Scientist: What surface does this minibinder cover? The target is a putative conserved protein from Rhizobium.

Target sequence: MDRKAFYDTLRGSVLFPNGFSTDQVKGIEALLDAAKSLAADEMAYVLATAYHETATTMEPIAEYGKGKGRKYGVPGRNGGQVPYGRGFVQTTWDPNYERTDRELGLGGRLIASYNLLLTDIAIAAQPRAYSPPILPRIPPEE

Starting binder: MDVRTFLFAFELFGMINPRELRREPKDGRDYERFFRKLRRVLRRIQRKGLSPEEAKEALRRFLREV

This is the structural model for those sequences.
């Protein structure tokens, strides 16, 4: 994709009225790199999800409150880790972390450390093209 | 990938609050159907030259129905 056209078009727009911070550019670049094989509409949906889920920061963040008061906000089945929202797309729930590990081919690395979605921006940026439970905070079915 | 189609879609999605999404996908095939239908809506909006307000309403209606 022509990334100059991306920034030139969106700078000063409704979504980025004050342009782009250095951290936003890093996040946007990581998302564009990870989504480069997606169809344009899928990529747009992924980036828009990240825009809203990260409160416009475009950084792979932990959800505010780290799950306190939520059904998923308790130690889960993967080493007692709490499956609260992390990353650009706010991956939430043990089954969604497990699916993300499997579908990204991480060999158990994400299950071993949910915080990987906060510390590895390239991994955090790799949403599933067809799997909403990886992107949104939808409770998985059993 | 067509940069203009991407920028058009991204701007429209960004103007719609995702908390207005009421439908939860049941599985991956359901999610694929969502994107297939979404592509049709976006292409129709672009072809008809809808105003930003008309495009936003069309997309909002689509999201309520899926």

Colleague: It covers a largely hydrophobic patch of helices and loops, with acidic residues at one edge. The binder's first helix lies against target F6, L10 and A44, the following loop passes target H52, and the second helix meets target D41, E42 and Y45. All structures and binding outcomes here come from computation, not measurement.

Scientist: Take L to H at position 7, in the binder's first helix.

Colleague: Predicted binding is about the same, so the starting design remains the baseline. Leucine rests against target F6, T9 and L10. Histidine trades L10 for A5 and hydrogen-bonds to T9, which may offset the lost hydrophobic contact.

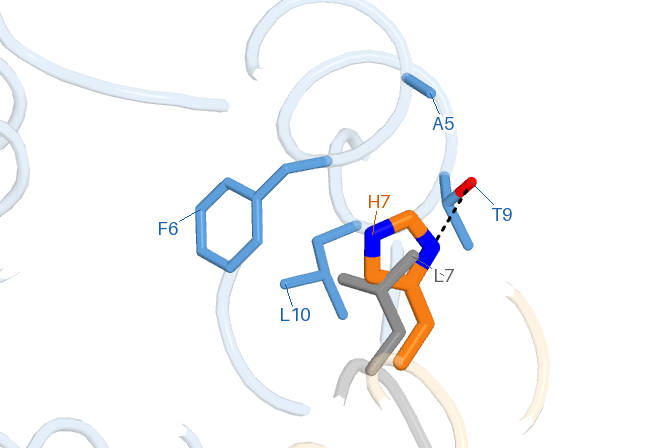
L to H at position 7 beside target A5, F6, T9 and L10, with the old side chain gray, the new one orange and the target blue. Throughout, dashed lines are the polar contacts of just the one model drawn; the text counts only contacts that most of the models share.

Scientist: What about L to K at position 42, in the second helix?

Colleague: That variant ranks lower. Leucine only grazes target D41, and with lysine the binder has no reliable placement. The leucine may mainly support the binder's own fold, where a charge would fit poorly.

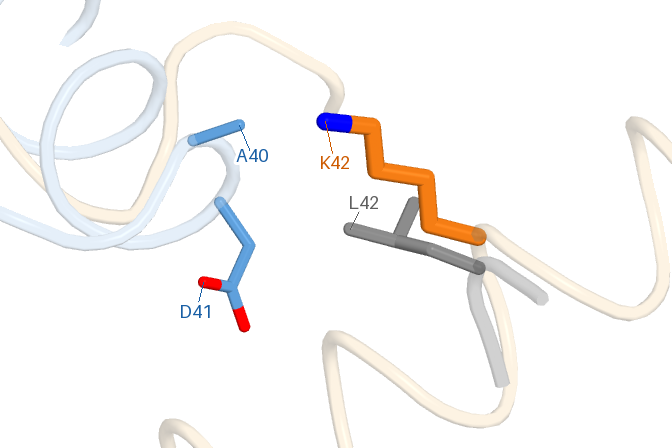
L to K at position 42, overlaid on the earlier pose near target A40 and D41.

Scientist: And P to K at position 18, in the loop?

Colleague: Predicted affinity decreases. Proline sits against target H52, while the lysine variant's pose is uncertain. The rigid ring probably helps shape the loop.

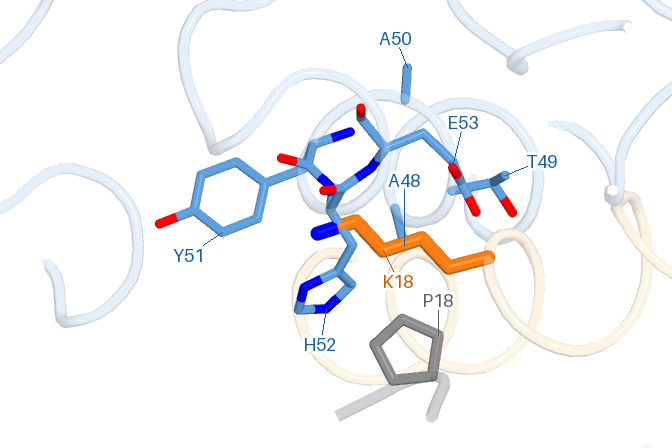
P to K at position 18, overlaid on the earlier pose near target A48, T49, H52 and E53.

Scientist: How does F to L at position 10 fare?

Colleague: It is predicted to be harmful. From the first helix, phenylalanine fills a pocket lined by target F6, L10, L15, F16, A44, L47 and A48. With leucine, no dependable pose emerges, suggesting that a smaller hydrophobic group cannot fill it.

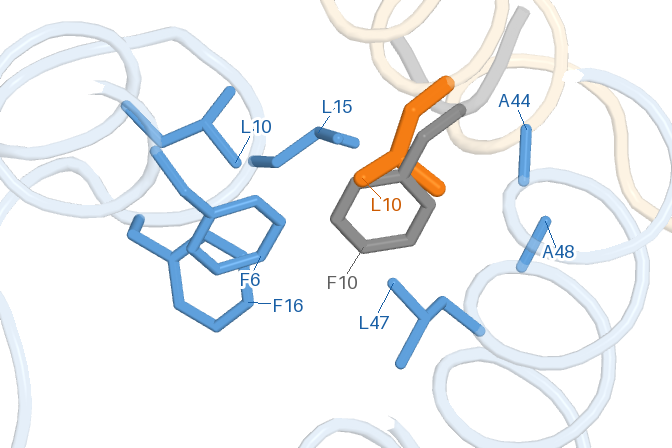
F to L at position 10 among target F6, L10, L15, F16, A44, L47 and A48.

Scientist: What does A to D at position 9 do?

Colleague: It is expected to enhance affinity, and this variant becomes the baseline. Alanine, in the first helix, brushes target A44. Aspartate also comes near target A40 and D41, while binder Y31 loses target L135. These contacts don't explain the gain, especially with like charges close together.

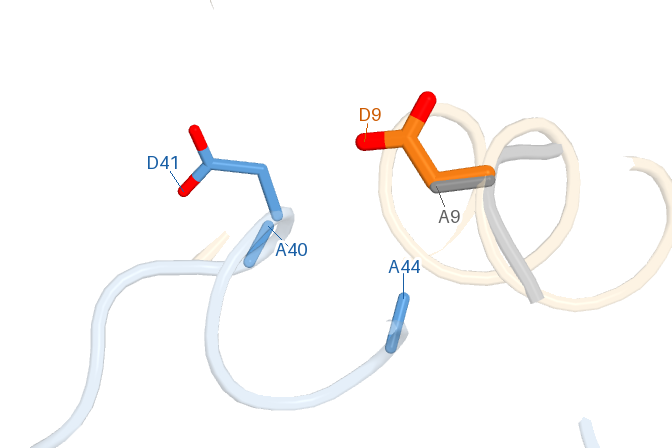
A to D at position 9 near target A40, D41 and A44.

Scientist: Suppose we change V to P at position 3.

Colleague: Predicted binding is much weaker. Valine touches target M1, and the proline variant cannot be placed with confidence. Proline restricts the backbone and may disturb the start of the first helix.

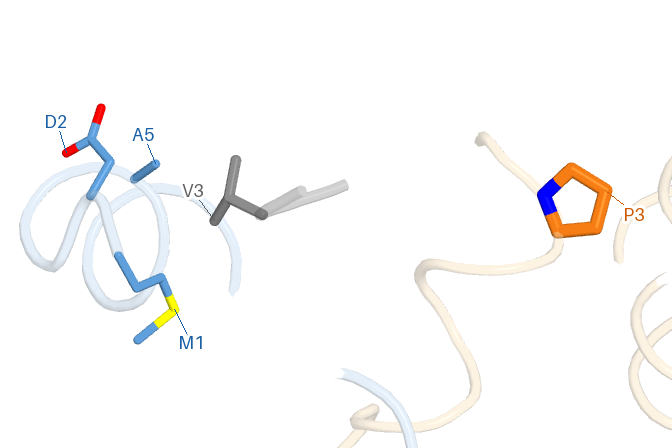
V to P at position 3, overlaid on the earlier pose near target M1, D2 and A5.

Scientist: And I to L at position 16, in the loop?

Colleague: Predicted affinity increases, so leucine is carried forward. In the baseline, isoleucine hardly reaches target H52; leucine's backbone hydrogen-bonds to it. Binder L21 gains packing and a backbone hydrogen bond with target Y45, and binder E11 meets target L15, though binder R19 loses its salt bridge to target E53. Moving the side chain's branch away from the backbone may let the loop settle differently.

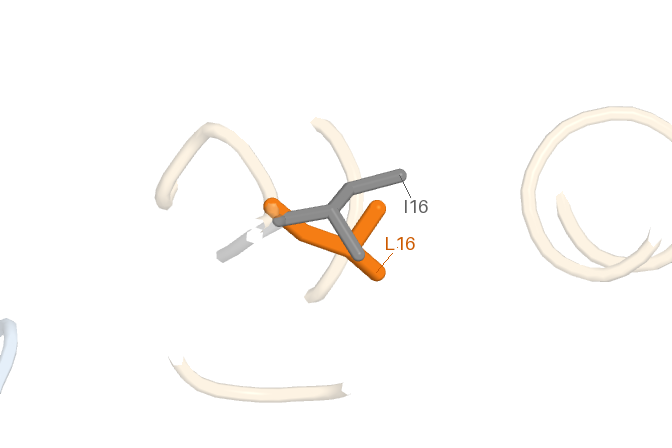
I to L at position 16, with no target residue close enough to draw.

Scientist: What happens with F to L at position 6?

Colleague: The variant ranks higher and becomes the baseline. Leucine keeps phenylalanine's contacts with target M1, F6, M43 and A44, but gives up A40 and L47. Binder V3 now reaches target F6, and binder T5 reaches target A40, so the smaller side chain may let the first helix seat better.

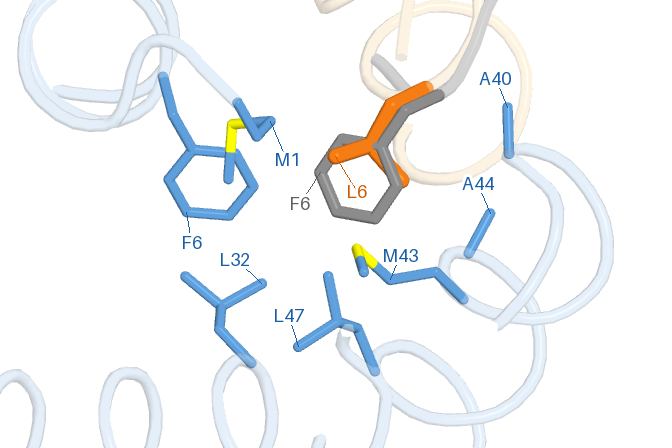
F to L at position 6 among target M1, F6, A40, M43, A44 and L47.

Scientist: Now F to M at position 35, in the second helix.

Colleague: Predicted binding is stronger, and methionine joins the baseline. Phenylalanine lies against target D41, E42, Y45 and Y130, whereas methionine rests on target P133. Elsewhere, binder E11 gains a hydrogen bond to target S13, binder M15 meets target V14, and binder P18 takes over target A48 from binder F13. A flexible side chain may allow a better overall fit than the ring.

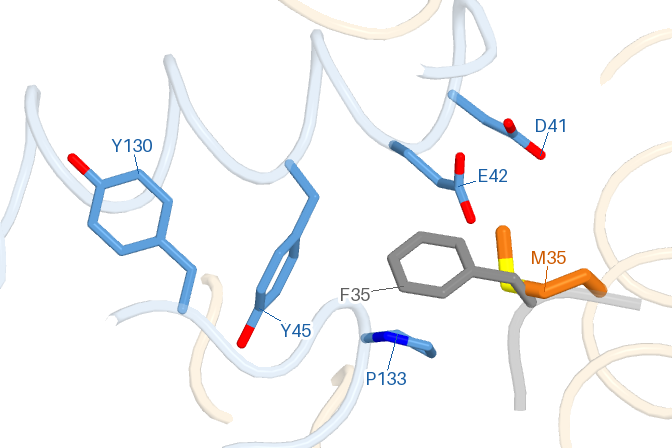
F to M at position 35 near target D41, E42, Y45, Y130 and P133.

Scientist: How about R to H at position 23, in the loop?

Colleague: That is expected to reduce affinity. Arginine skims target P133, I134 and L135, and histidine skims target Y45 and L135. The cost may be indirect: despite new contacts from binder F13 and E24, binder P18 leaves target A48 and T49, and the salt bridge between binder R19 and target E53, present again in this baseline, breaks.

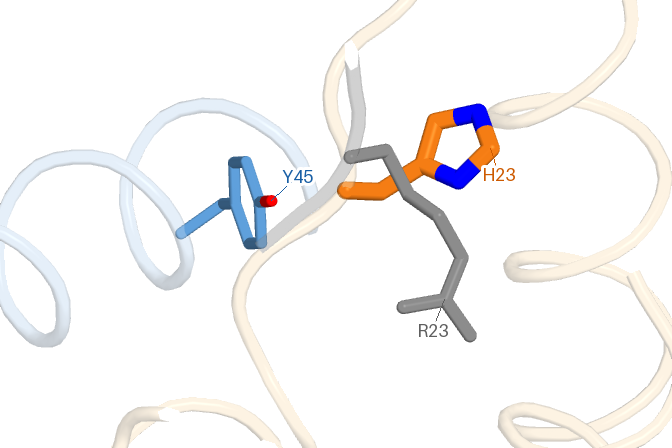
R to H at position 23 near target Y45, with the old binder overlaid on the new pose.

Scientist: And R to K at position 39, in the second helix?

Colleague: Predicted binding is weaker. Both side chains touch target D41, but only arginine forms a salt bridge, perhaps through its longer reach and broader charged tip. Binder P18 and R19 also suffer the same losses as in the previous variant.

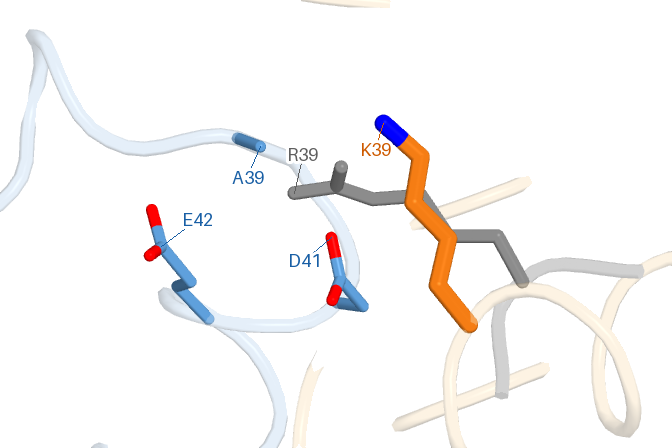
R to K at position 39 beside target A39, D41 and E42.

Scientist: What follows from P to F at position 25, in the loop?

Colleague: Predicted affinity decreases sharply. Proline lies against target I134, while phenylalanine finds no lasting contact. Hydrogen bonds from binder E11 to target S13 and binder Y31 to target E42 also disappear. The loop may depend on proline's constraint.

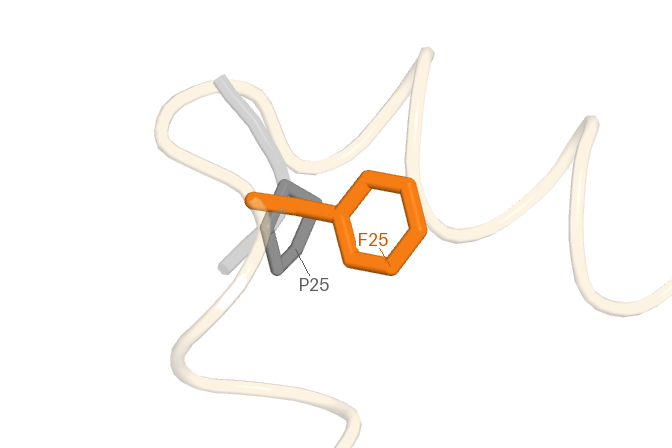
P to F at position 25, with the old binder overlaid on the new pose and no target residue close enough to draw.

Scientist: Consider L to R at position 21, also in the loop.

Colleague: It ranks far lower. Leucine sits on target Y45, which arginine only grazes. Binder P18 also loses target A48 and T49, and binder E11 its bond to target S13. A charged side chain seems a poor cover for this aromatic surface.

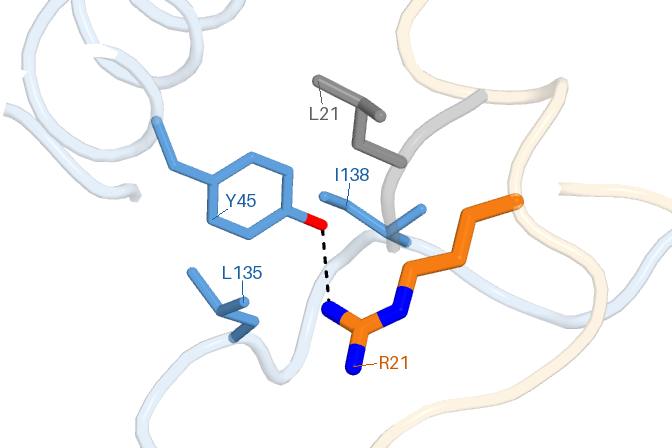
L to R at position 21 near target Y45, L135 and I138, with the old binder overlaid on the new pose.

Scientist: What about F to R at position 13, in the first helix?

Colleague: That is predicted to be very harmful. Phenylalanine lies against target A44 and Y45. Arginine keeps A44, reaches target A48 and L135, and hydrogen-bonds to the backbone of target P136, while its own backbone bonds to target H52. But the binder shifts, its P18 leaves target A48 and T49, and its R19 salt bridge breaks. The new bonds apparently cannot pay for putting a charge on a hydrophobic patch.

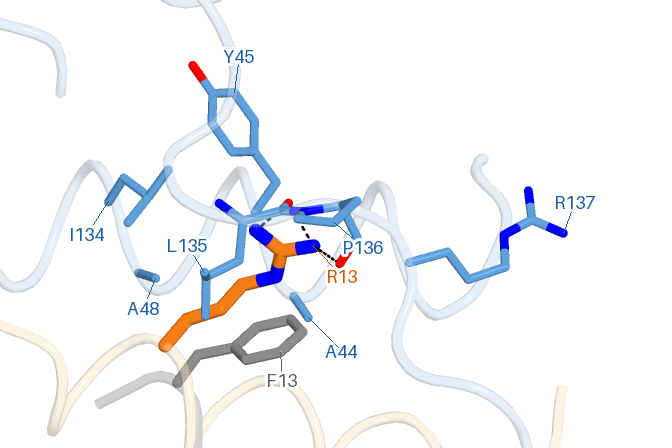
F to R at position 13 among target A44, Y45, A48, L135 and P136.

Scientist: And L to M at position 21?

Colleague: It is predicted to be harmless, with no clear gain, so leucine stays. Methionine also rests on target Y45, though binder Y31 loses target P133. Taken with the arginine variant, this suggests that the site needs hydrophobic character more than an exact shape.

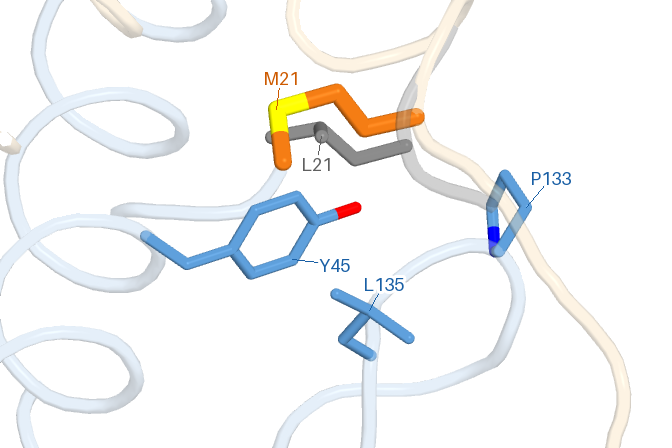
L to M at position 21 near target Y45, P133 and L135.

Scientist: How does Y to I at position 31, in the second helix, compare?

Colleague: Predicted affinity decreases. Tyrosine lies against target P132 and P133 and hydrogen-bonds to target E42 and the P132 backbone. Isoleucine keeps only P133, so the missing ring and hydroxyl probably account for the loss.

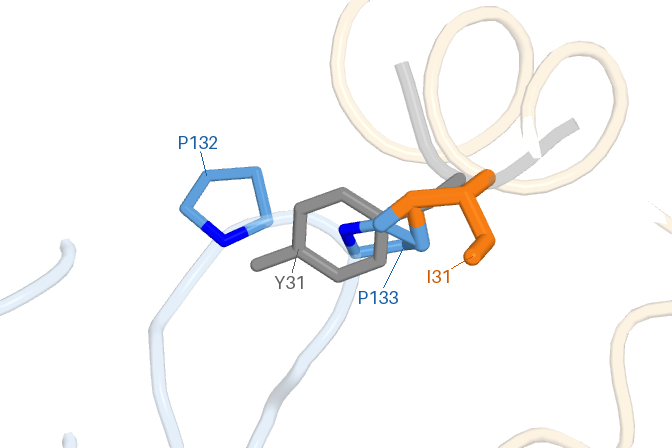
Y to I at position 31 near target P132 and P133, with the old binder overlaid on the new pose.

Scientist: What does L to Y at position 16 do?

Colleague: Predicted binding is far weaker. Leucine has no consistent target contact in this baseline. Tyrosine's backbone hydrogen-bonds to target H52, while binder E11 loses its bond to target S13. The H52 bond therefore cannot explain the preferences here; how each side chain fits within the binder may matter more.

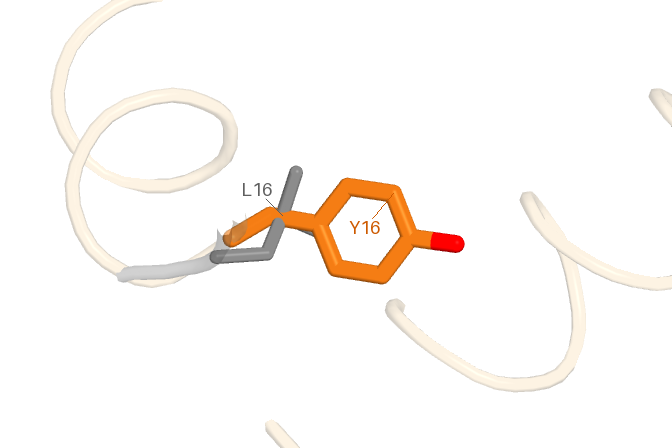
L to Y at position 16, with no target residue close enough to draw.

Scientist: And R to E at position 22, in the loop?

Colleague: Predicted affinity is essentially unchanged, so arginine stays. It only brushes target Y45 and I134. Glutamate rests on target P133, while binder P18 loses target A48. Charge seems to matter little here.

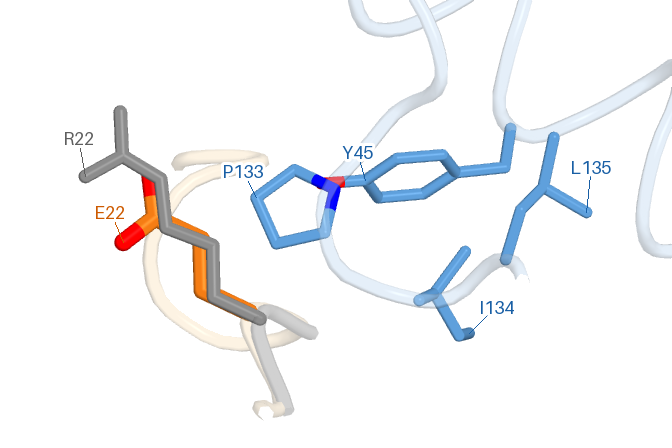
R to E at position 22 near target Y45, P133, I134 and L135.

Scientist: Which design is best overall?

Colleague: The one combining A to D at position 9, I to L at position 16, F to L at position 6 and F to M at position 35. It ranks far higher than the start, and its interface is confidently predicted.

Final binder: MDVRTLLFDFELFGMLNPRELRREPKDGRDYERFMRKLRRVLRRIQRKGLSPEEAKEALRRFLREV

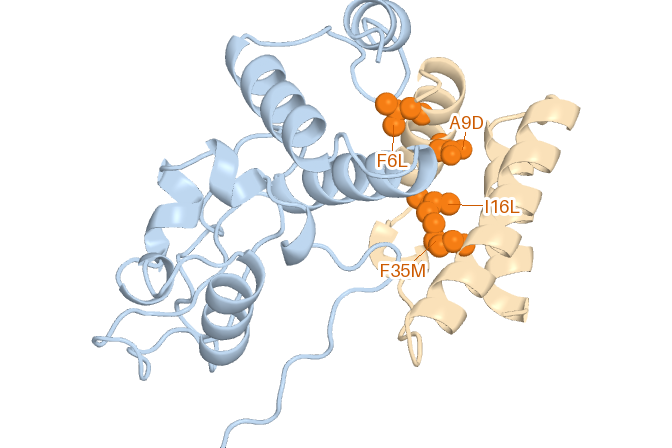
The final complex, with the target pale blue, the binder pale orange and side chains that differ from the start as orange spheres.

Scientist: So what does this target want from a binder?

Colleague: The predictions favor a hydrophobic first helix face, with binder F10 filling the pocket, F13 against target A44 and Y45, and the smaller leucine at position 6. In the loop, they favor prolines at 18 and 25, and leucine or methionine at 21, over target Y45. In the second helix, they favor binder Y31 bonding to target E42 and P132, M35 on target P133, and R39 pairing with target D41. Binder D9, L16 and R23 are also preferred, for less obvious reasons, while positions 7 and 22 tolerate the replacements tried.

They argue against positive charges at binder positions 13, 21 and 42, proline at 3, tyrosine at 16 and a smaller side chain at 10. An added hydrogen bond alone is no assurance of stronger predicted binding.